The surface this binder covers, on an Arf-GAP domain-containing protein from flowering plants (Mesangiospermae), is a patchwork of helices, strands and loops. A tryptophan, a methionine and a leucine sit among several arginines and an aspartate.

Target: MNEKANVSKELNAKHKKILEGLLKLPENKECADCKAKGPRWASVNLGIFICMQCSGIHRSLGVHISKVRSATLDTWLPEQVAFIQHMGNEKANNYWEAELPPNYDRVGIENFIRAKYVS

Starting design, a 92-residue minibinder: PRLSPAEKRRLGRRLARKIRRRLDELSPPARELAREYLNGYAVGDSYYDFYHDVLDLLDGVSEEEFEAMSDEEAVDAILRAFERAVEEMERQ

Modelled complex:
């Protein structure tokens, strides 16, 4: 489905500025999953910013679980930008990490991500 | 001619490999951006997604037009898209 054909260059430029601003917020300076600094990828339906390594794992979950876009290069739909503006890593993790044990092993990041988002 | 999902995956992987071999043609910031982008698809082996995502980077290019490009034409266009993205980021 080629929904991005309706995003003008001007709107895309505005979206890129919004995303850049969101990446500067303290809660979004670390990957939502592994806490690596400077995430440049996102799950647009989960409303989170994630690092490259975690984005690869998210893609393996399937688009019905996580739809990955680059926060710097890809064209986003207006509703995707609006959603991540509303969500962000802090709100998302208040939900997704609400019941995780404090010492849950993040070293196996693939297993962590699967447990976090796939019941 | 319509590509199957498997053919799109193979094309995406082939293009990614050819782009990677030409990264030194990009300015340093575009090279860093392109390397990160390519690695994002390599870590998940997600070259079907890469095929569609790079097509979206080629503003105004239809899937039919993209499939009609030679590999060299496609790689040239994608490298220019990386440079353009960096130029737009630096204007902000």
């Amino acid at each position: 489905m080629n929904e991005k054909a309706n995003v003008s260059k001007e709107l895309n430029a505005k979206h890129k500025k919004i995303l850049e601003g969101l990446l500067k917020l303290p809660e979004n300076k670390e990957c939502a999953d592994c806490k690596a600094k400077g995430p440049r990828w996102a799950s647009v339906n989960l409303g989170i910013f994630i690092c490259m390594q975690c984005s690869g794992i998210h893609r393996s979950l399937g688009v019905h679980i996580s739809k990955v876009r680059s926060a710097t290069l890809d064209t986003w739909l207006p509703e995707q930008v609006a959603f991540i503006q509303h969500m962000g890593n802090e709100k998302a993790n208040n939900y997704w990490e609400a019941e995780l044990p404090p010492n849950y092993d993040r070293v196996g990041i693939e297993n962590f991500i699967r447990a976090k988002y796939v019941s | 001619p319509r590509l199957s999902p498997a053919e799109k995956r193979r094309l995406g992987r082939r293009l990614a490999r050819k782009i990677r071999r030409r990264l030194d043609e990009l300015s340093p910031p575009a090279r860093e951006l392109a390397r990160e982008y390519l690695n994002g698809y390599a870590v998940g082996d997600s070259y079907y997604d890469f095929y569609h995502d790079v097509l979206d980077l080629l503003d105004g290019v239809s899937e039919e037009e993209f499939e009609a490009m030679s590999d060299e034409e496609a790689v040239d266009a994608i490298l220019r898209a990386f440079e353009r993205a960096v130029e737009e980021m630096e204007r902000q």

All structures and binding outcomes here are computed; none is measured. Each step alters the reference, the best design so far, and its changes carry forward only if it becomes the new reference.

Following Tyr37Phe and Gly40Ser in the binder's second helix, predicted binding is about the same, so the reference stays. Phe37 still rests against target Trp41 and Leu73 but loses tyrosine's hydrogen bond to Asp74. Glycine's backbone hydrogen-bonds to target Arg59, while Ser40 bonds to both Ser55 and Arg59, so a gain may offset a loss.

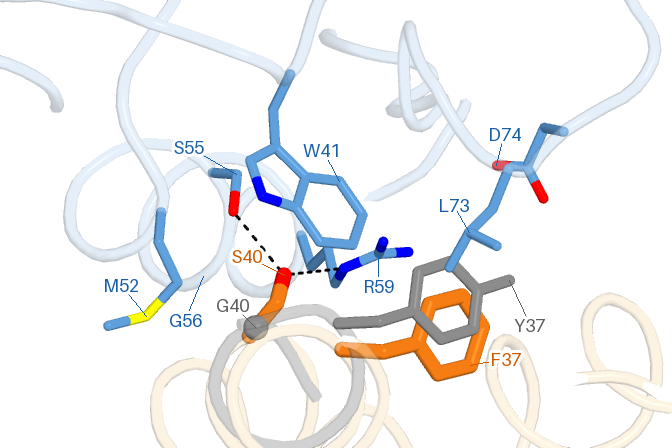
Tyr37Phe and Gly40Ser near target Trp41, Ser55, Arg59 and Asp74, with old side chains gray, new ones orange and target residues blue. Each close-up shows one of several predicted models, with close polar atoms joined by dashes; a bond that most other predictions lack is treated as absent in the text.

Checked in silico, Gly40Lys looks like a major downgrade. Glycine sits close enough for its backbone to bond to target Arg59, and with lysine the binder finds no reliable placement. There is probably too little room for a long side chain, especially a positive one beside arginine.

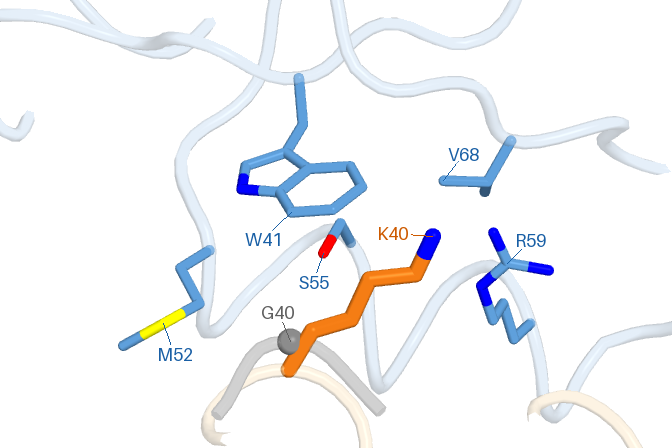
Gly40Lys near target Trp41, Met52, Ser55 and Arg59.

For this binder, Tyr37Met is predicted to hinder binding severely. Tyrosine lies against target Trp41, Ser70, Leu73 and Asp74, whereas methionine yields no convincing complex. A flexible chain apparently cannot stand in for the ring and its hydroxyl.

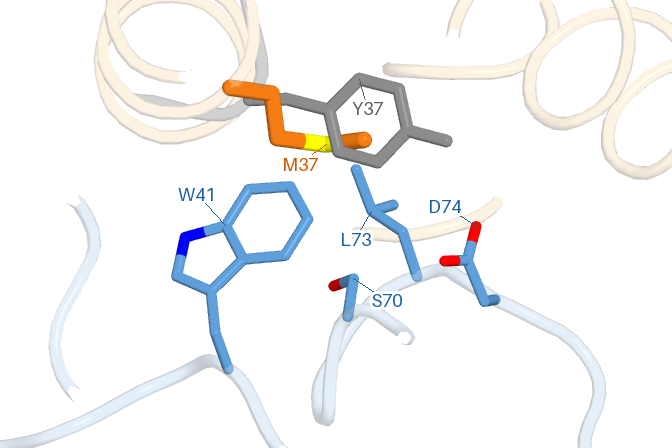
Tyr37Met laid onto the earlier pose, near target Trp41, Ser70, Leu73 and Asp74.

Following Asp53Phe in the third helix, modelled binding is far weaker. The aspartate forms a salt bridge with target Arg69, though it also sits near the like-charged Asp74. Phenylalanine leaves the docking uncertain, suggesting that the lost bridge or added bulk outweighs any relief from repulsion.

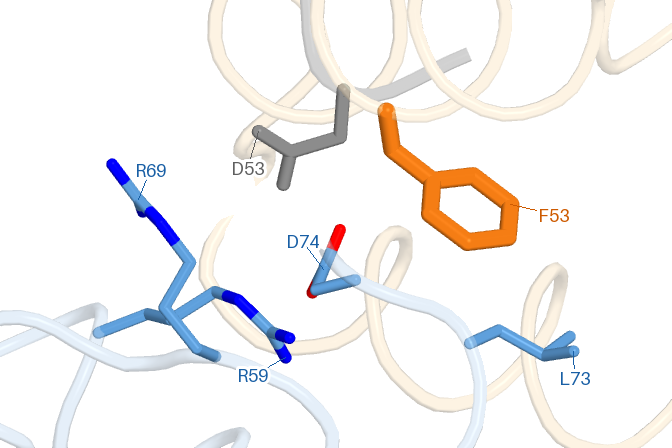
Asp53Phe near target Arg59, Arg69 and Asp74.

In silico, Glu36Gln with Tyr37Lys looks like a steep downgrade. The pair removes both the charge that pairs with target Arg40 and the ring that meets Trp41, and no dependable arrangement emerges. Either loss could be responsible.

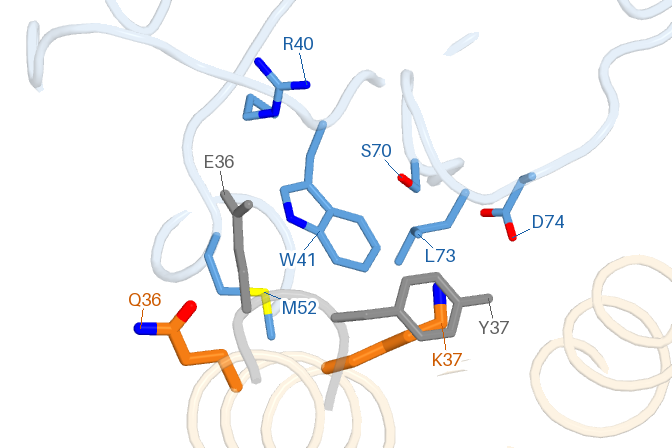
Glu36Gln and Tyr37Lys near target Arg40, Trp41 and Asp74.

On its own, Glu36Met greatly hinders predicted binding. Glutamate both leans on target Arg40 and forms a salt bridge with it; with methionine, the binder's position is unresolved. Since methionine offers similar reach, the missing charge is the likely cause.

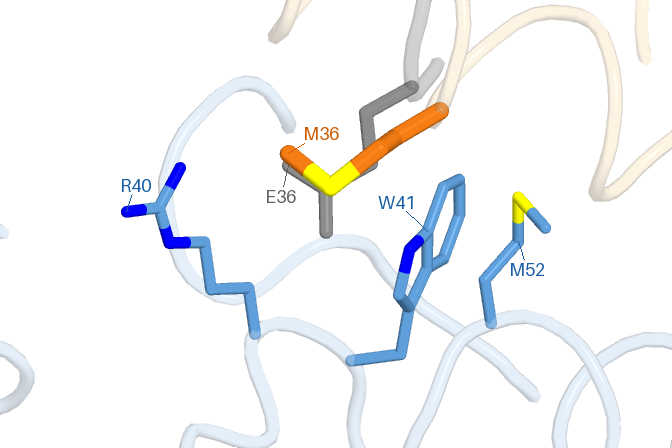
Glu36Met near target Arg40, Trp41 and Met52.

Following Tyr37Phe and the loop change Ser62Thr, the modelled complex shows impaired binding. The ring keeps target Trp41, Ser70 and Leu73 but loses its bond to Asp74, and among other shifts, binder Asp56 loses its bridge to target Arg69. Neither residue at 62 has a lasting target contact. The missing hydroxyl, now without Ser40 to compensate, is a plausible cause.

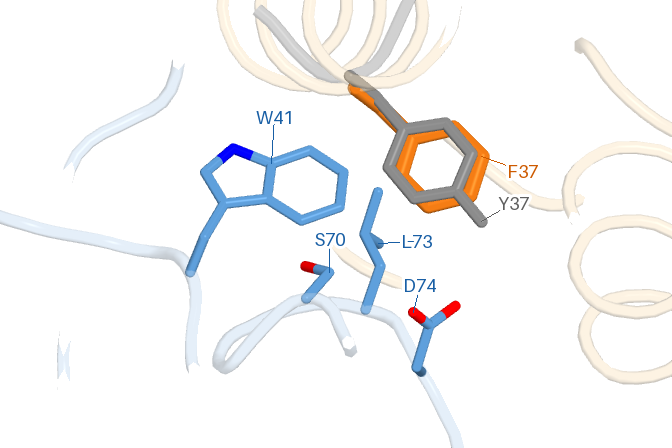
Tyr37Phe near target Trp41, Ser70, Leu73 and Asp74.

Checked computationally, Ile19Val in the first helix with Ser62Thr looks like an upgrade, and becomes the reference. Neither position holds on to the target before or after, so the contacts do not explain the gain.

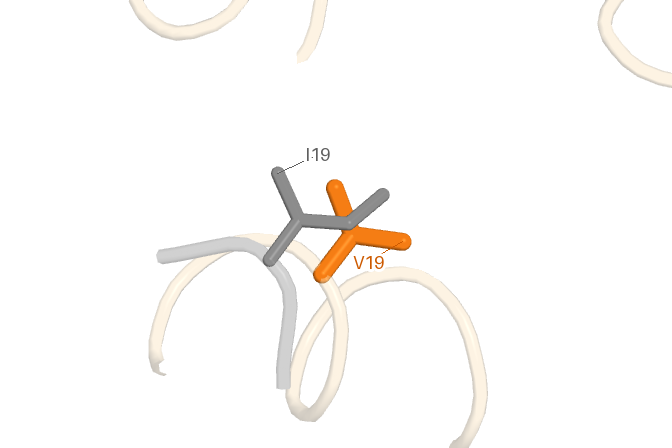
Ile19Val, with no target residue close enough to draw.

Asp49Ser, in the third helix, is expected to hinder binding. Both side chains only graze target Arg59, while binder Val43 shifts from target Met52 to Gly56. Even without a firm contact, aspartate may contribute attraction to the arginine.

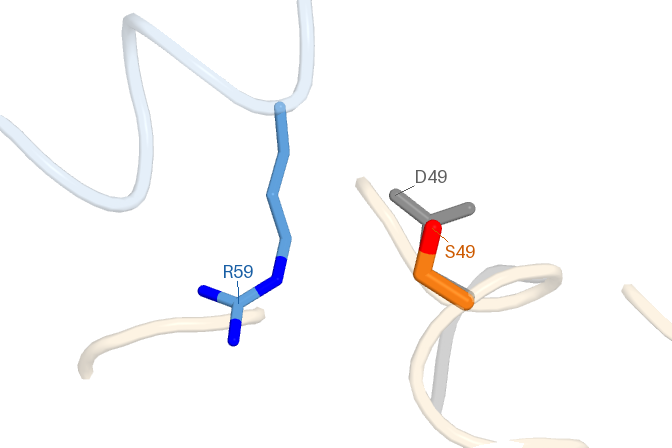
Asp49Ser near target Arg59.

Following Leu57Lys, further along that helix, predicted binding improves, giving a new reference. Leucine only brushes target Lys4, Leu73 and Asp74. Lysine hydrogen-bonds to the Leu73 backbone and forms a salt bridge with Asp74, so its charged tip seems a better match for these oxygens. Binder Glu88 also comes to rest against target Lys9.

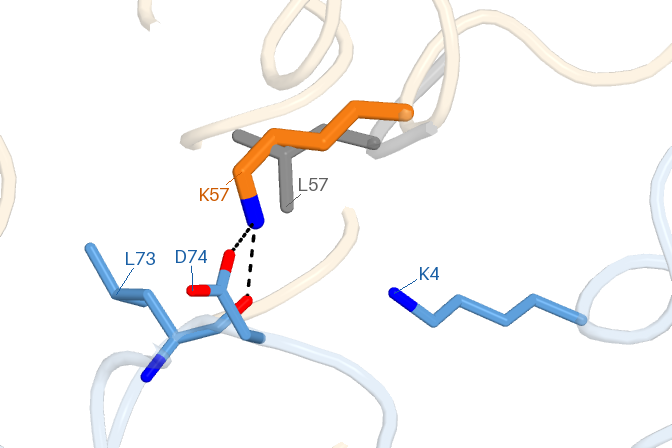
Leu57Lys near target Lys4, Leu73 and Asp74.

In the computed comparison, Leu33Asp with Lys57Tyr is a large downgrade, with no trustworthy docking. The first change puts a charge where the second helix meets target Leu73, and the other removes the salt bridge to Asp74. Both may be costly.

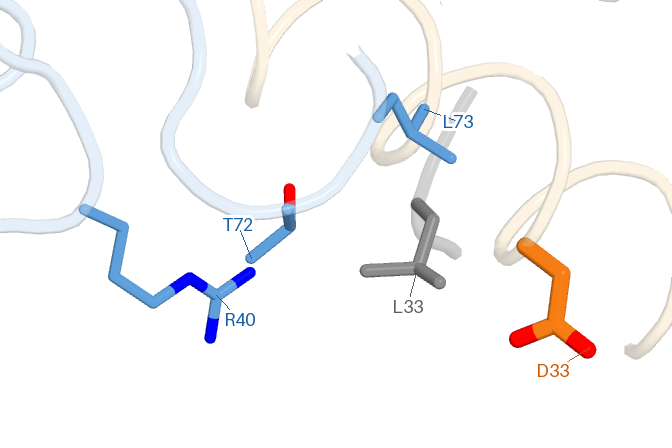
Leu33Asp laid onto the earlier pose, near target Arg40, Thr72 and Leu73.

Together, Glu36Phe and Ser46Gly sharply hinder modelled binding. The binder sits differently: Phe36 lies against target Trp41, Met52, Ser55, Gly56 and Arg59, the bridge to Arg40 is gone, and binder loop residue 46 no longer touches Arg59. The ring's new contacts apparently do not repay what the pair gives up.

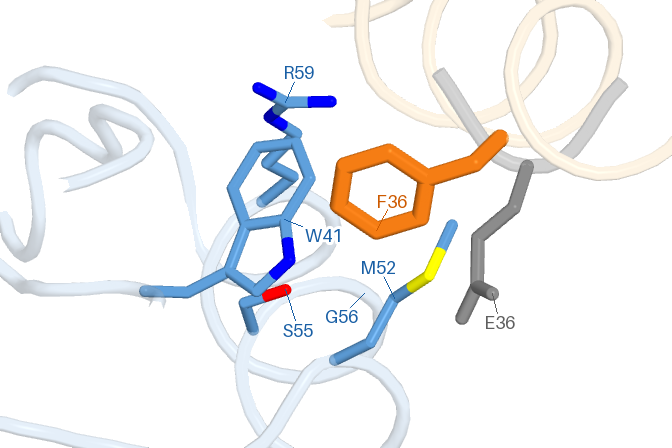
Glu36Phe near target Trp41, Met52 and Arg59, with the old binder laid onto the new pose.

Following Lys57Phe and Glu88His, predicted binding is much poorer. Phe57 touches target Leu73 but cannot make lysine's hydrogen bond or its bridge to Asp74. In the fifth helix, His88 loses glutamate's bridge to target Lys9. Binder Asp53 also ends up near target Asp74, a repulsion that Lys57 may have eased.

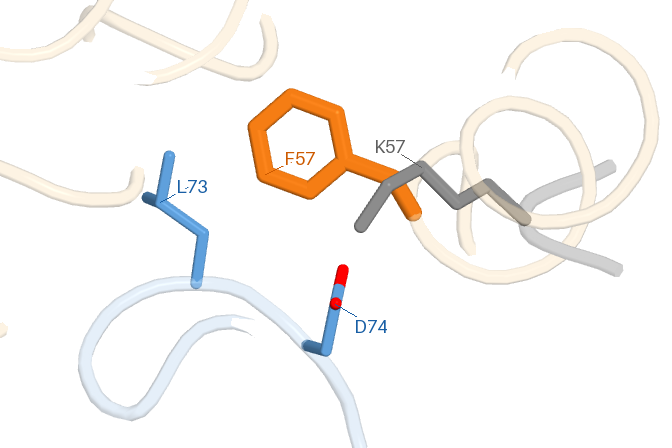
Lys57Phe near target Leu73 and Asp74.

Checked in silico, Arg9Glu with Phe82Leu looks like an upgrade, and both join the reference. Binder position 9, in the first helix, has no stable target contact either way. Target Leu73 loses touch with binder residues 82 and 33, while binder Glu88 gains a hydrogen bond to target Asn12 and Met89 settles against target Thr72. The smaller leucine may let the fifth helix reseat, but the two changes' effects cannot be separated.

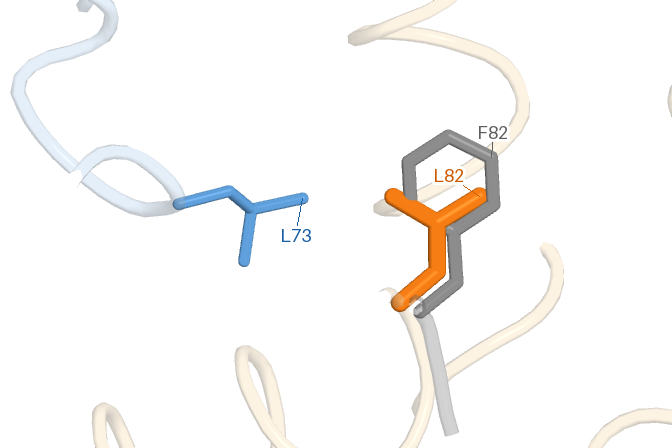
Phe82Leu near target Leu73.

For this binder, Glu88Asp is predicted to be roughly binding-neutral, and is not kept. The shorter acid trades the hydrogen bond with target Asn12 for a salt bridge with Lys9, apparently an even exchange.

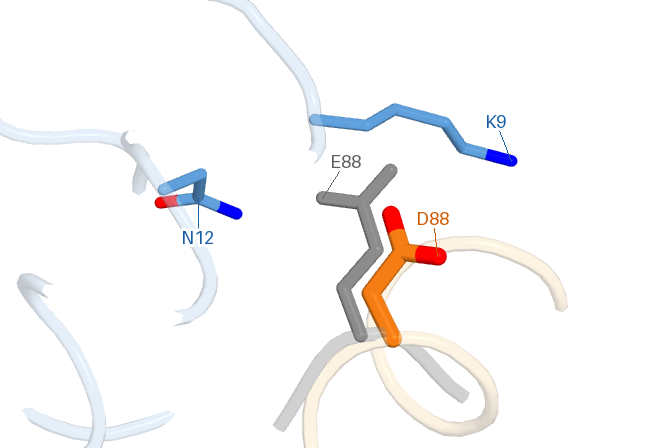
Glu88Asp near target Lys9 and Asn12.

Following Tyr37Leu and Ser46Thr, computed binding falls steeply and the complex has no clear geometry. Leucine lacks the ring that meets target Trp41 and the hydroxyl that bonds to Asp74, while threonine adds a branch where serine touches Arg59. The earlier methionine result points to position 37, though threonine may contribute.

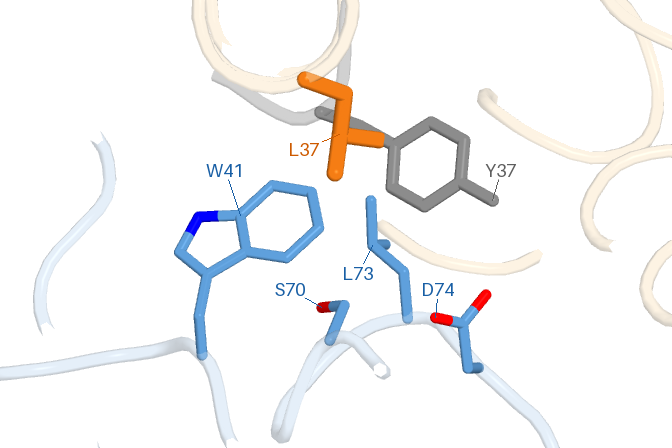
Tyr37Leu near target Trp41, Ser70, Leu73 and Asp74.

Modelled together, Val43Ala and Asp49Asn look like a severe downgrade. In the second helix, valine covers target Met52 and Gln53, but alanine reaches only Met52. In this reference Asp49 forms a salt bridge with target Arg59, which asparagine merely skims. Lost packing and lost charge may both matter.

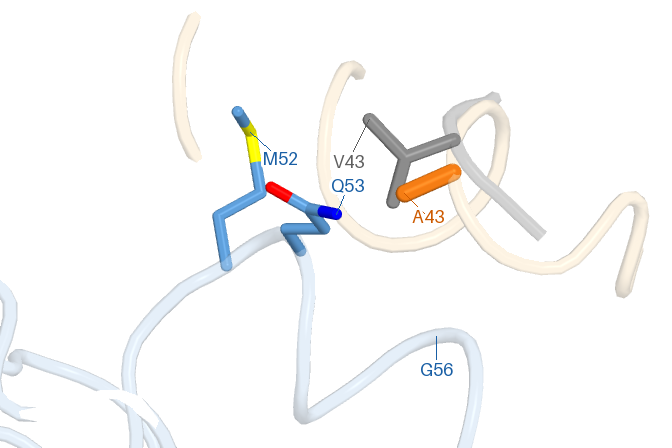
Val43Ala near target Met52, Gln53 and Gly56.

Gly40Ile with Glu88Trp is predicted to hinder binding heavily, leaving no credible placement. Gly40 lies lightly against target Trp41, Met52, Ser55 and Arg59, where isoleucine probably crowds the interface, as lysine seems to. Trp88 also replaces the glutamate that bonds to target Asn12, so the cause may be shared.

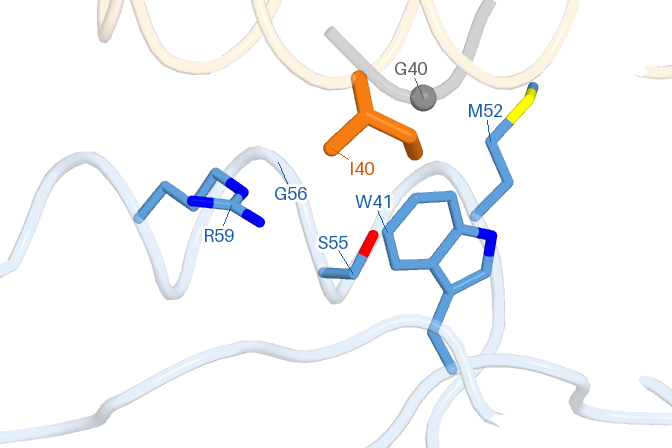
Gly40Ile near target Trp41, Met52, Ser55 and Arg59.

The best design carries Arg9Glu, Ile19Val, Leu57Lys, Ser62Thr and Phe82Leu. It is predicted to bind far better than the start, with a confidently modelled interface.

Final design: PRLSPAEKERLGRRLARKVRRRLDELSPPARELAREYLNGYAVGDSYYDFYHDVLDKLDGVTEEEFEAMSDEEAVDAILRALERAVEEMERQ

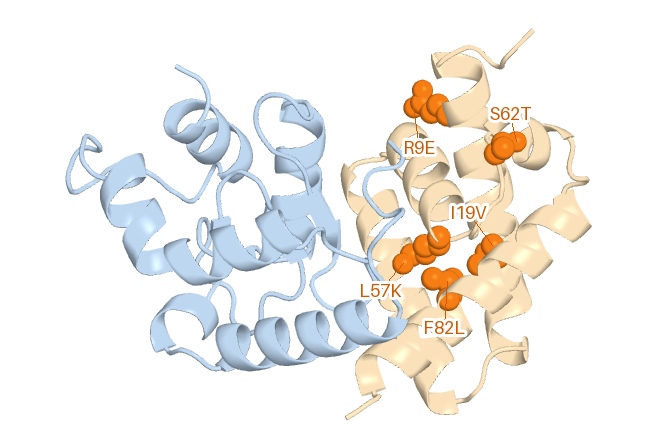
The whole final complex, with the target pale blue, the binder pale orange and side chains that differ from the start as orange spheres.

Against this target, the predictions favor a second helix with tyrosine at 37, its ring against target Trp41 and Leu73 and its hydroxyl bonded to Asp74. Phenylalanine holds level only alongside Ser40, and every non-aromatic replacement tried belongs to a much poorer design. Position 40 is best kept small. Nearby, binder Asn39 and Val43 cover target Met52, and binder Tyr41 and Ser46 meet target Arg59.

Around that center, they favor complementary charges: acids at binder positions 36, 49 and 53 for target Arg40, Arg59 and Arg69, and lysine at 57 for target Asp74. The fifth helix adds nonpolar contact, with Ala85 and Val86 on target Leu73 and Met89 on target Thr72, and accepts either acid at 88. The predictions argue against bulk at 40, losing the ring at 37, and swapping the charged partners for neutral side chains.